# Reading a minibinder's interface with an HPt domain

The starting design is an 83-residue minibinder that lays two helices and their connecting loop against a mostly helical face of its target, an HPt domain-containing protein from Hyphomicrobiales.

Target: MADETLIDRAHLEAQTGGDDDFANELLGLFSEQCRRLMPGLENVSLSATERADLAHTLKGSALGVGTTRIASRASEAEDALRAGSPAVPDLVQALALAVDETLAVLAGQG

Starting design: SEEEIKENDRDLEPALEFLLGDAKDTLEIIKRRPRIAELVISTALEFIGVLIRRVGDKVVSKEFKKRVEDLGDSFVKKVKRIQ

This is the structural model for those sequences.
């Protein structure tokens, strides 16, 4: 499957009115949020619905800043969690990979 | 200038609209999921805080500034009422 872009720069520019400092602050905040949300998503001791609500929050944040691959993977994980799908472990892993890839780009280009 | 104010209001409107929706979604989650409430509240507050700071750095209309301040104040009050 063709992957979504890691960061939709045109979307982020539109969200921030072309203010690069604002955009960089939002991306930095988003990086911190990924680090805080992912452990709960990976925590099988939480209920599927709690994990799904965490995925929903990450999806919303990702759509806001334009990290579209994370948004896509978070949407898939959310749907699988709410459905009780046996694909949940693979989809959460795919989400974690998208987070790692996106954060590596943000850190390497920082 | 009046042109600068109109431009800044327009430029920041998409972020404000996004955060209004994000705050509403967050409030619905915390009503249902007390164990993750603190995490999703802090996520929403941090985004709101960034917008508030950016508005403080720019020349925006009084109406726009009030909308942003009201988002922050209303969110905090509603969180406290739920908890």
């Amino acid at each position: 499957m063709a992957d979504e872009t890691l960061i939709d720069r045109a979307h982020l520019e539109a969200q921030t009115g072309g203010d690069d400092d604002f955009a960089n602050e939002l991306l930095g905040l988003f990086s911190e949020q990924c680090r805080r949300l992912m452990p709960g998503l990976e925590n099988v001791s939480l209920s599927a619905t709690e994990r799904a609500d965490l995925a929903h929050t990450l999806k919303g944040s990702a759509l806001g800043v334009g990290t579209t691959r994370i948004a896509s993977r978070a949407s898939e994980a959310e749907d699988a969690l709410r459905a009780g799908s046996p694909a949940v472990p693979d989809l959460v892993q795919a989400l974690a990979l998208a987070v790692d890839e996106t954060l590596a780009v943000l850190a390497g280009q920082g | 200038s009046e042109e600068e104010i109109k431009e800044n209001d327009r430029d920041l409107e998409p972020a404000l609209e996004f955060l209004l929706g994000d705050a509403k979604d967050t409030l619905e989650i915390i009503k249902r999921r007390p164990r993750i409430a603190e995490l999703v509240i802090s996520t929403a507050l941090e985004f709101i805080g960034v917008l508030i700071r950016r508005v403080g750095d720019k020349v925006v209309s009084k109406e726009f500034k009030k909308r942003v301040e009201d988002l922050g104040d209303s969110f905090v009050k509603k969180v406290k009422r739920i908890q």

Binder helix 1 crosses target G60 and G64, the loop meets acidic target E50 and D53, and helix 2 covers hydrophobic target F22, L26, L29 and L37. All structures and outcomes here are model predictions, not experimental results. Each step mutates the incumbent, the best design so far, and is compared with it.

## Step 1: R54→Q

Would R54→Q make a stronger or a weaker candidate?

Prediction: Far weaker, it seems.

Binder R54 lies against target F22 and forms salt bridges with target D19 and E25. With glutamine, the binder cannot be placed reliably, which suggests that this acidic patch needs a positive partner. R54 stays.

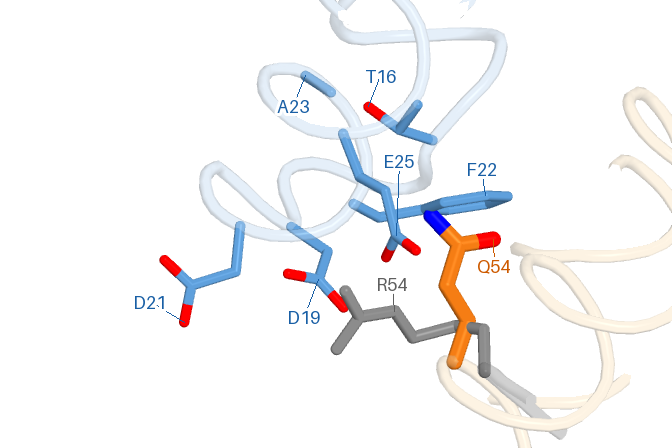
R54→Q is overlaid on the earlier pose near target D19, F22 and E25, with the old side chain gray, the new orange and target residues blue. These views use one predicted model apiece and draw its polar contacts as dashes; the text follows the consensus of the predictions, so the two can differ.

## Step 2: D11→Y, P14→H, L39→D, V50→N

Are D11→Y, P14→H, L39→D and V50→N together favourable or unfavourable?

Prediction: Strongly unfavourable.

The original residues touch target G17, Q15, L37 and L26, respectively, but the variant has no dependable pose. Polar groups on hydrophobic surfaces may hurt, though no mutation is isolated. The starting design stands.

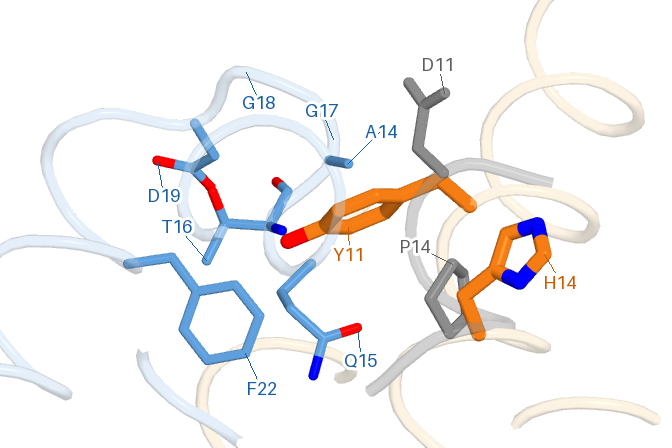
D11→Y and P14→H are overlaid on the earlier pose near target Q15 and G17.

## Step 3: D11→K, D22→F

Do D11→K and D22→F bring a gain or a loss in predicted affinity?

Prediction: A large gain.

Binder K11 touches target G17, as the aspartate does. Binder D22 has no lasting contact, whereas phenylalanine rests on target G60 and S61, plausibly because glycine leaves room for a ring. Binder L51 also reaches target F22. The mutations share the credit and enter the incumbent together.

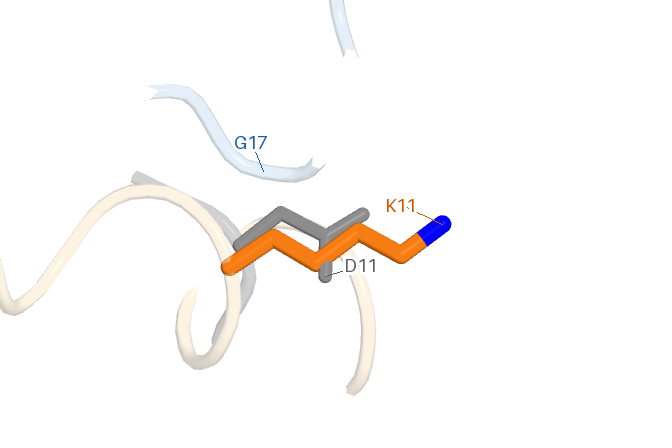
D11→K appears beside target G17.

## Step 4: F22→Y, I29→K, I36→F, R53→K

Would F22→Y, I29→K, I36→F and R53→K strengthen or weaken the candidate?

Prediction: Weaken it, apparently.

Binder Y22 and K29 add hydrogen bonds to target S61 and H56, binder F36 reaches target L46, and binder K53 keeps the bridge to target E25. However, binder D25 loses target H56, and binder F47 loses target V65. The new contacts may come at the expense of old ones, and none of these mutations is kept.

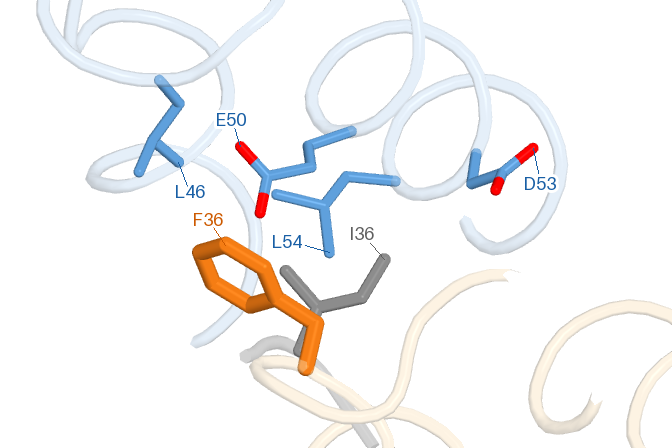
I36→F is shown with target L46, E50 and L54.

## Step 5: F47→M

Is F47→M favourable or unfavourable?

Prediction: Neither; it looks neutral.

Binder F47 sits among target L26, L29, Q33, S61 and V65. Methionine retains only Q33 and S61, so the contacts do not explain the tolerance. F47 stays.

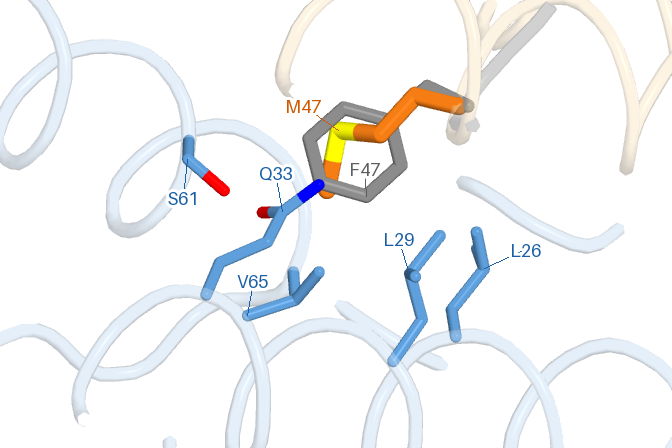
F47→M appears among target L26, L29, Q33, S61 and V65.

## Step 6: F47→L

Can you tell me whether F47→L gains or loses modelled affinity?

Prediction: It loses affinity.

Of the same pocket, leucine touches only target L29. Perhaps its shorter, branched side chain cannot reach across to target Q33 and S61 as phenylalanine and methionine do. The incumbent holds.

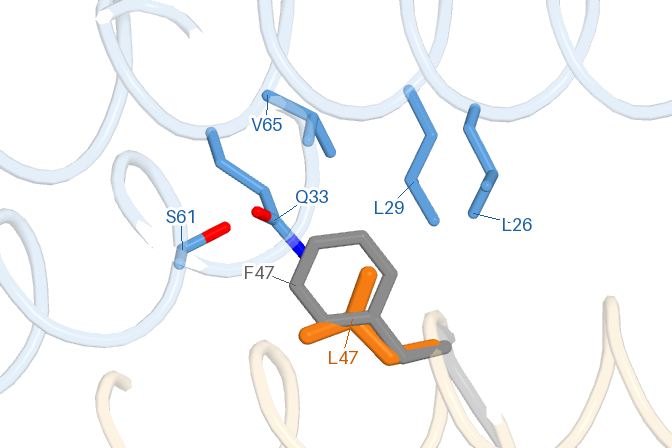
F47→L appears among target L26, L29, Q33, S61 and V65.

## Step 7: E46→A

Would E46→A make a stronger or a weaker candidate?

Prediction: Neither; it seems equivalent.

Alanine still touches target L29 but gives up the salt bridge to target R36. Binder S42 picks up a hydrogen bond to that arginine, possibly compensating. E46 stays.

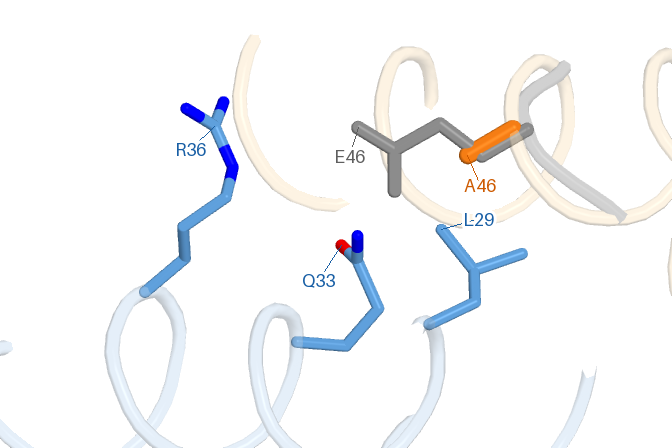
E46→A is shown with target L29, Q33 and R36.

## Step 8: L12→M, F22→A, L39→Q, R53→K

Is combining L12→M, F22→A, L39→Q and R53→K favourable or unfavourable?

Prediction: Unfavourable.

Binder M12 and K53 preserve the contacts with target F22 and E25. Binder A22 leaves target G60 and S61, while binder Q39 loses target L37 and L54. Either loss of packing could matter, and the set is dropped.

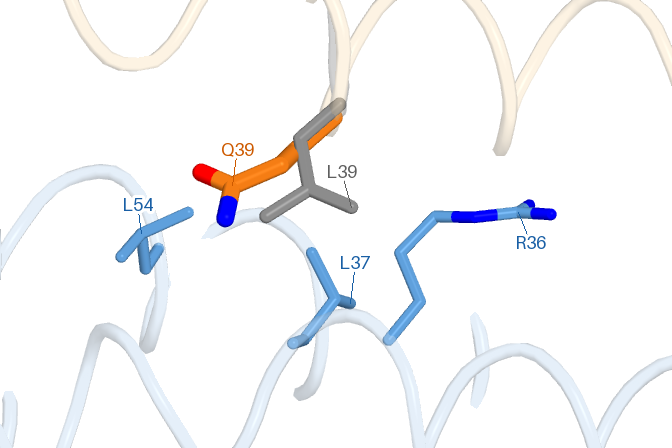
L39→Q is shown with target R36, L37 and L54.

## Step 9: L39→Q

Does L39→Q alone gain or lose predicted affinity?

Prediction: It loses a great deal.

Glutamine keeps target R36 and L54 but loses target L37. A polar amide probably suits this leucine-lined site poorly. The contacts do not explain why the previous combination suffers less. L39 stays.

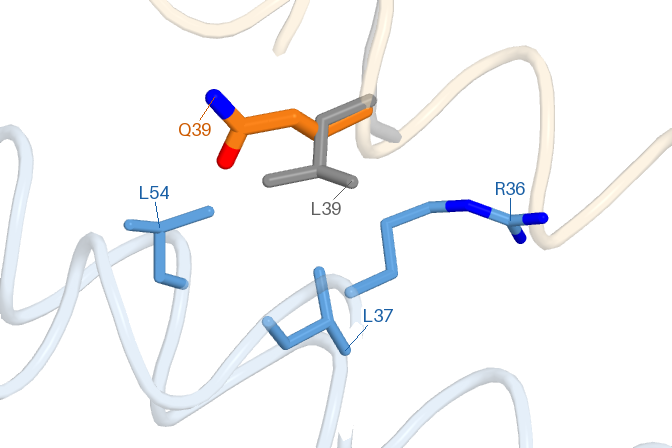
L39→Q appears beside target R36, L37 and L54.

## Step 10: K11→I, I36→W, L39→F, F47→L

Would K11→I, I36→W, L39→F and F47→L give a stronger or a weaker candidate?

Prediction: Much weaker, it seems.

The incumbent's contacts with target G17, E50, L37 and L29 give way to an uncertain pose. F47→L is already unfavourable alone, and larger rings at binder positions 36 and 39 may crowd target L54. The incumbent remains.

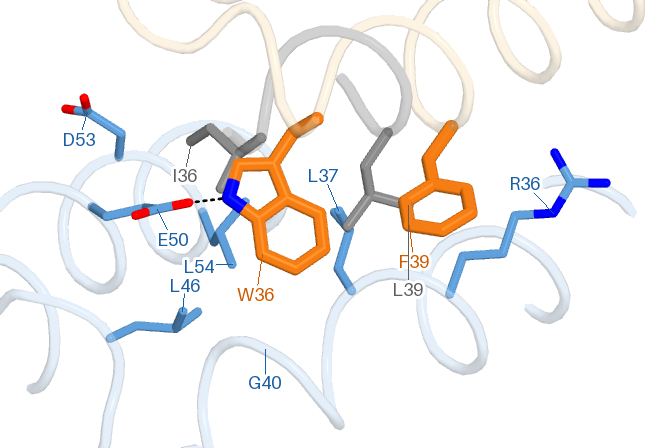
I36→W and L39→F are shown near target R36, L37, E50 and L54.

## Step 11: F22→S, D25→Y, I36→N, T43→L

Are F22→S, D25→Y, I36→N and T43→L jointly favourable or unfavourable?

Prediction: Highly unfavourable.

Binder S22 loses target G60 and S61, and binder Y25 trades a hydrogen bond for packing against target H56. Binder N36 bonds to the backbone of target E50 and binder L43 shifts from target T57 to L37, while binder R33 loses its bridge to target D53. The cause cannot be singled out, and nothing carries forward.

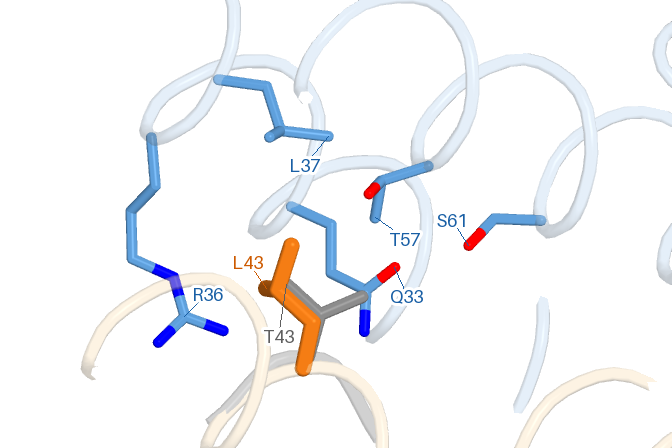
T43→L appears with target Q33, L37 and T57.

## Step 12: F18→W

Does F18→W gain or lose computed affinity?

Prediction: It gains affinity.

Phenylalanine lies on target G60 and G64. Tryptophan keeps G64, reaches target Q15 and L26, and hydrogen-bonds to the G60 backbone. Its broader ring and NH donor plausibly suit a surface where glycines expose the main chain. W18 joins the incumbent.

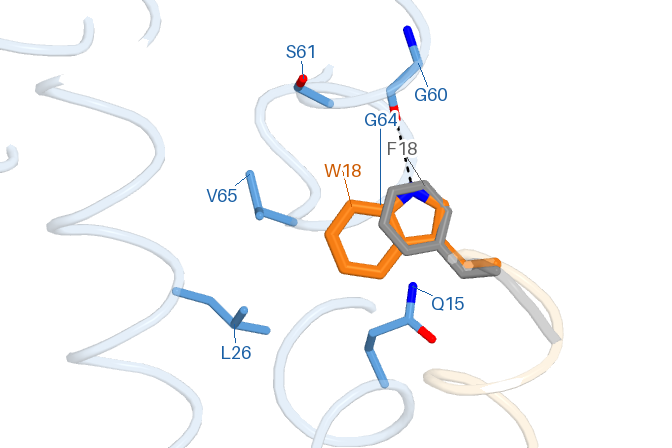
F18→W is shown with target Q15, L26, G60 and G64.

## Step 13: V50→Y

Would V50→Y make a stronger or a weaker candidate?

Prediction: Weaker, it seems.

Tyrosine keeps valine's contacts with target F22, E25 and L26 and adds target L29. Meanwhile, binder A15 loses target F22 and binder E46 loses target L29, suggesting that the bulk displaces neighbours. V50 stays.

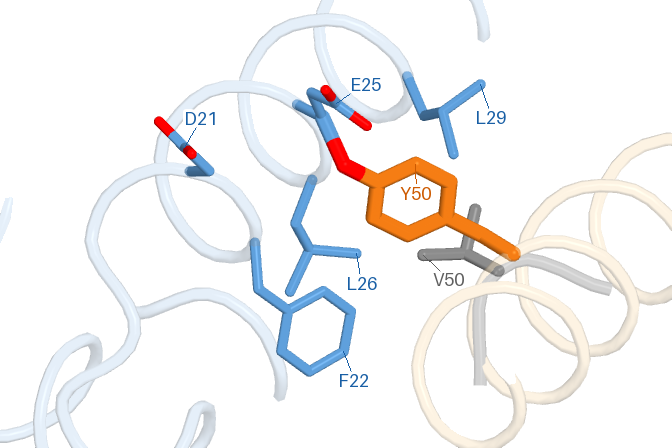
V50→Y appears among target F22, E25, L26 and L29.

## Step 14: R32→W

Is R32→W favourable or unfavourable?

Prediction: Neither; it looks neutral.

Binder R32 bridges to target D53 but also sits near positive target R82. Tryptophan makes no persistent contact, so losing attraction and repulsion together may even out. R32 stays.

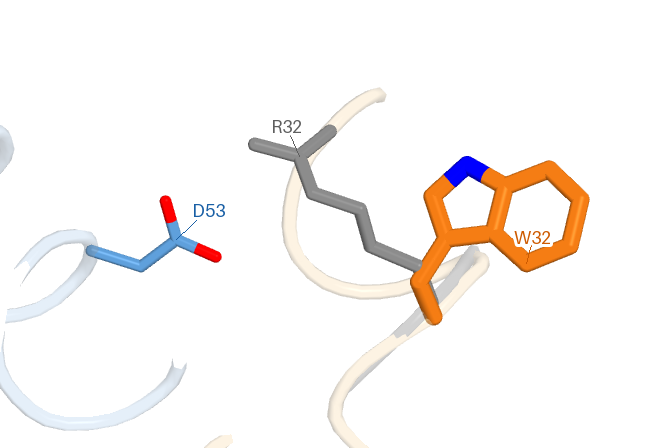
R32→W is shown near target D53.

## Step 15: V40→R

Should we expect V40→R to gain or lose affinity?

Prediction: Neither gain nor loss.

Arginine keeps valine's packing against target T57 and adds a hydrogen bond. Binder F22 loses that threonine and binder I29 loses target D53, perhaps offsetting the new bond. V40 stays.

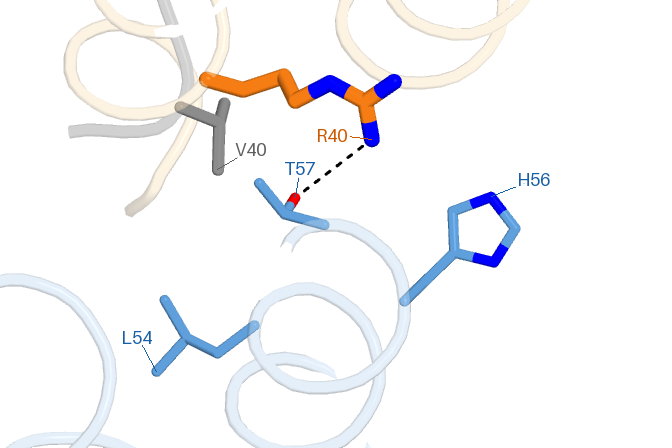
V40→R appears with target L54, H56 and T57.

## Step 16: R35→K, T43→V, V50→A, D57→K

Would R35→K, T43→V, V50→A and D57→K give a stronger or a weaker candidate?

Prediction: Stronger, it seems.

Binder K35 replaces the salt bridge to target E50 with a backbone hydrogen bond. Binder V43, with a methyl in place of threonine's hydroxyl, adds target L37 to Q33 and T57. Binder A50 retains only target E25. Binder position 57 has no stable contact either way, though lysine may complement the acidic target from a distance. No single mutation can claim the credit, and all enter the incumbent.

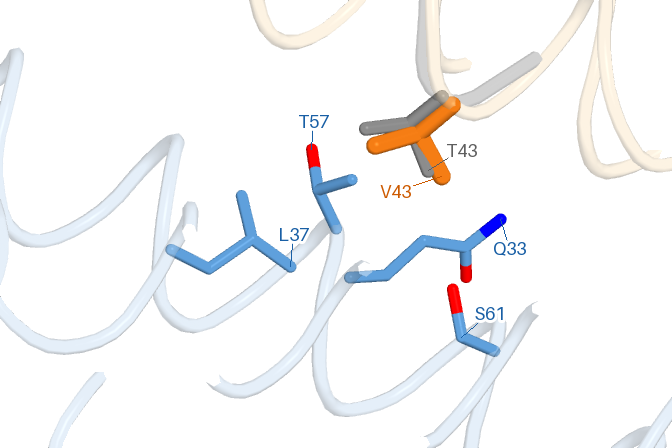
T43→V is shown with target Q33, L37 and T57.

## Step 17: D25→V

Is D25→V favourable or unfavourable?

Prediction: Neither; it appears neutral.

Valine only grazes target H56, losing aspartate's hydrogen bond. Binder R33 gains contacts with target T49, E50 and D53, which may compensate. D25 stays.

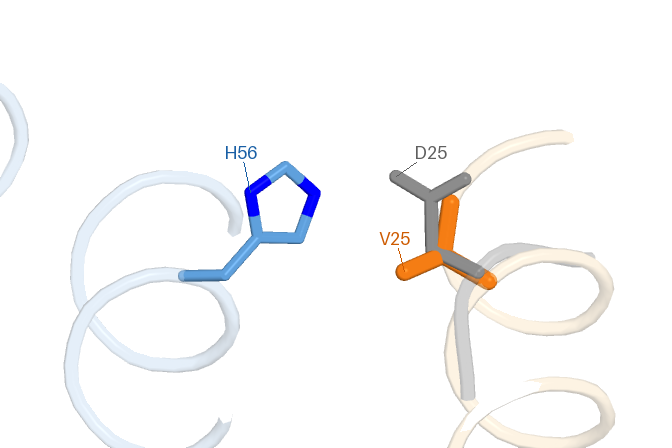
D25→V appears beside target H56.

## Step 18: D25→L, L51→I

Do D25→L and L51→I raise or lower predicted affinity?

Prediction: They lower it.

Binder L25 touches target H56 without the hydrogen bond, and binder I51 still meets target F22. The loop contacts shift as with D25→V, but binder W18 also loses target Q15. Either mutation could be responsible, and neither is kept.

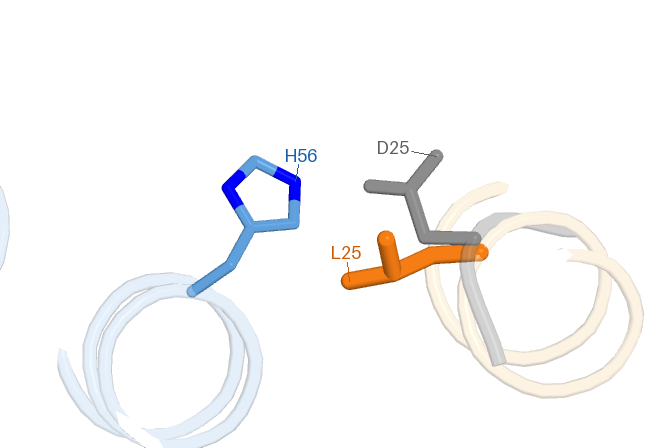
D25→L appears beside target H56.

## What does this target want?

The best design overall comes from step 16 and is predicted to be far better than the start. It carries D11→K, F18→W, D22→F, R35→K, T43→V, V50→A and D57→K.

Final design: SEEEIKENDRKLEPALEWLLGFAKDTLEIIKRRPKIAELVISVALEFIGALIRRVGKKVVSKEFKKRVEDLGDSFVKKVKRIQ

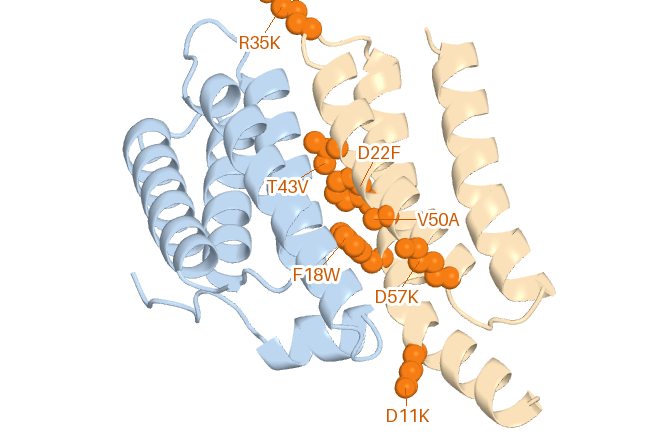
The final complex shows the target in pale blue and the binder in pale orange, with side chains that differ from the start as orange spheres.

On binder helix 1, the predictions favour aromatic rings over target G60, S61 and G64: tryptophan at 18 and, on evidence from combined mutations, phenylalanine at 22. On helix 2, they favour leucine at 39 against target L37, phenylalanine or methionine at 47, and arginine at 54 beside target D19. Valine at 43 and alanine at 50 fare well as part of a group.

Binder positions 25, 32, 40 and 46 each tolerate a substitution, so an individual salt bridge or hydrogen bond there seems to decide little. The predictions argue against glutamine at binder 39 or 54, leucine at 47, a bulky ring at 50 and, less certainly, a small side chain at 22.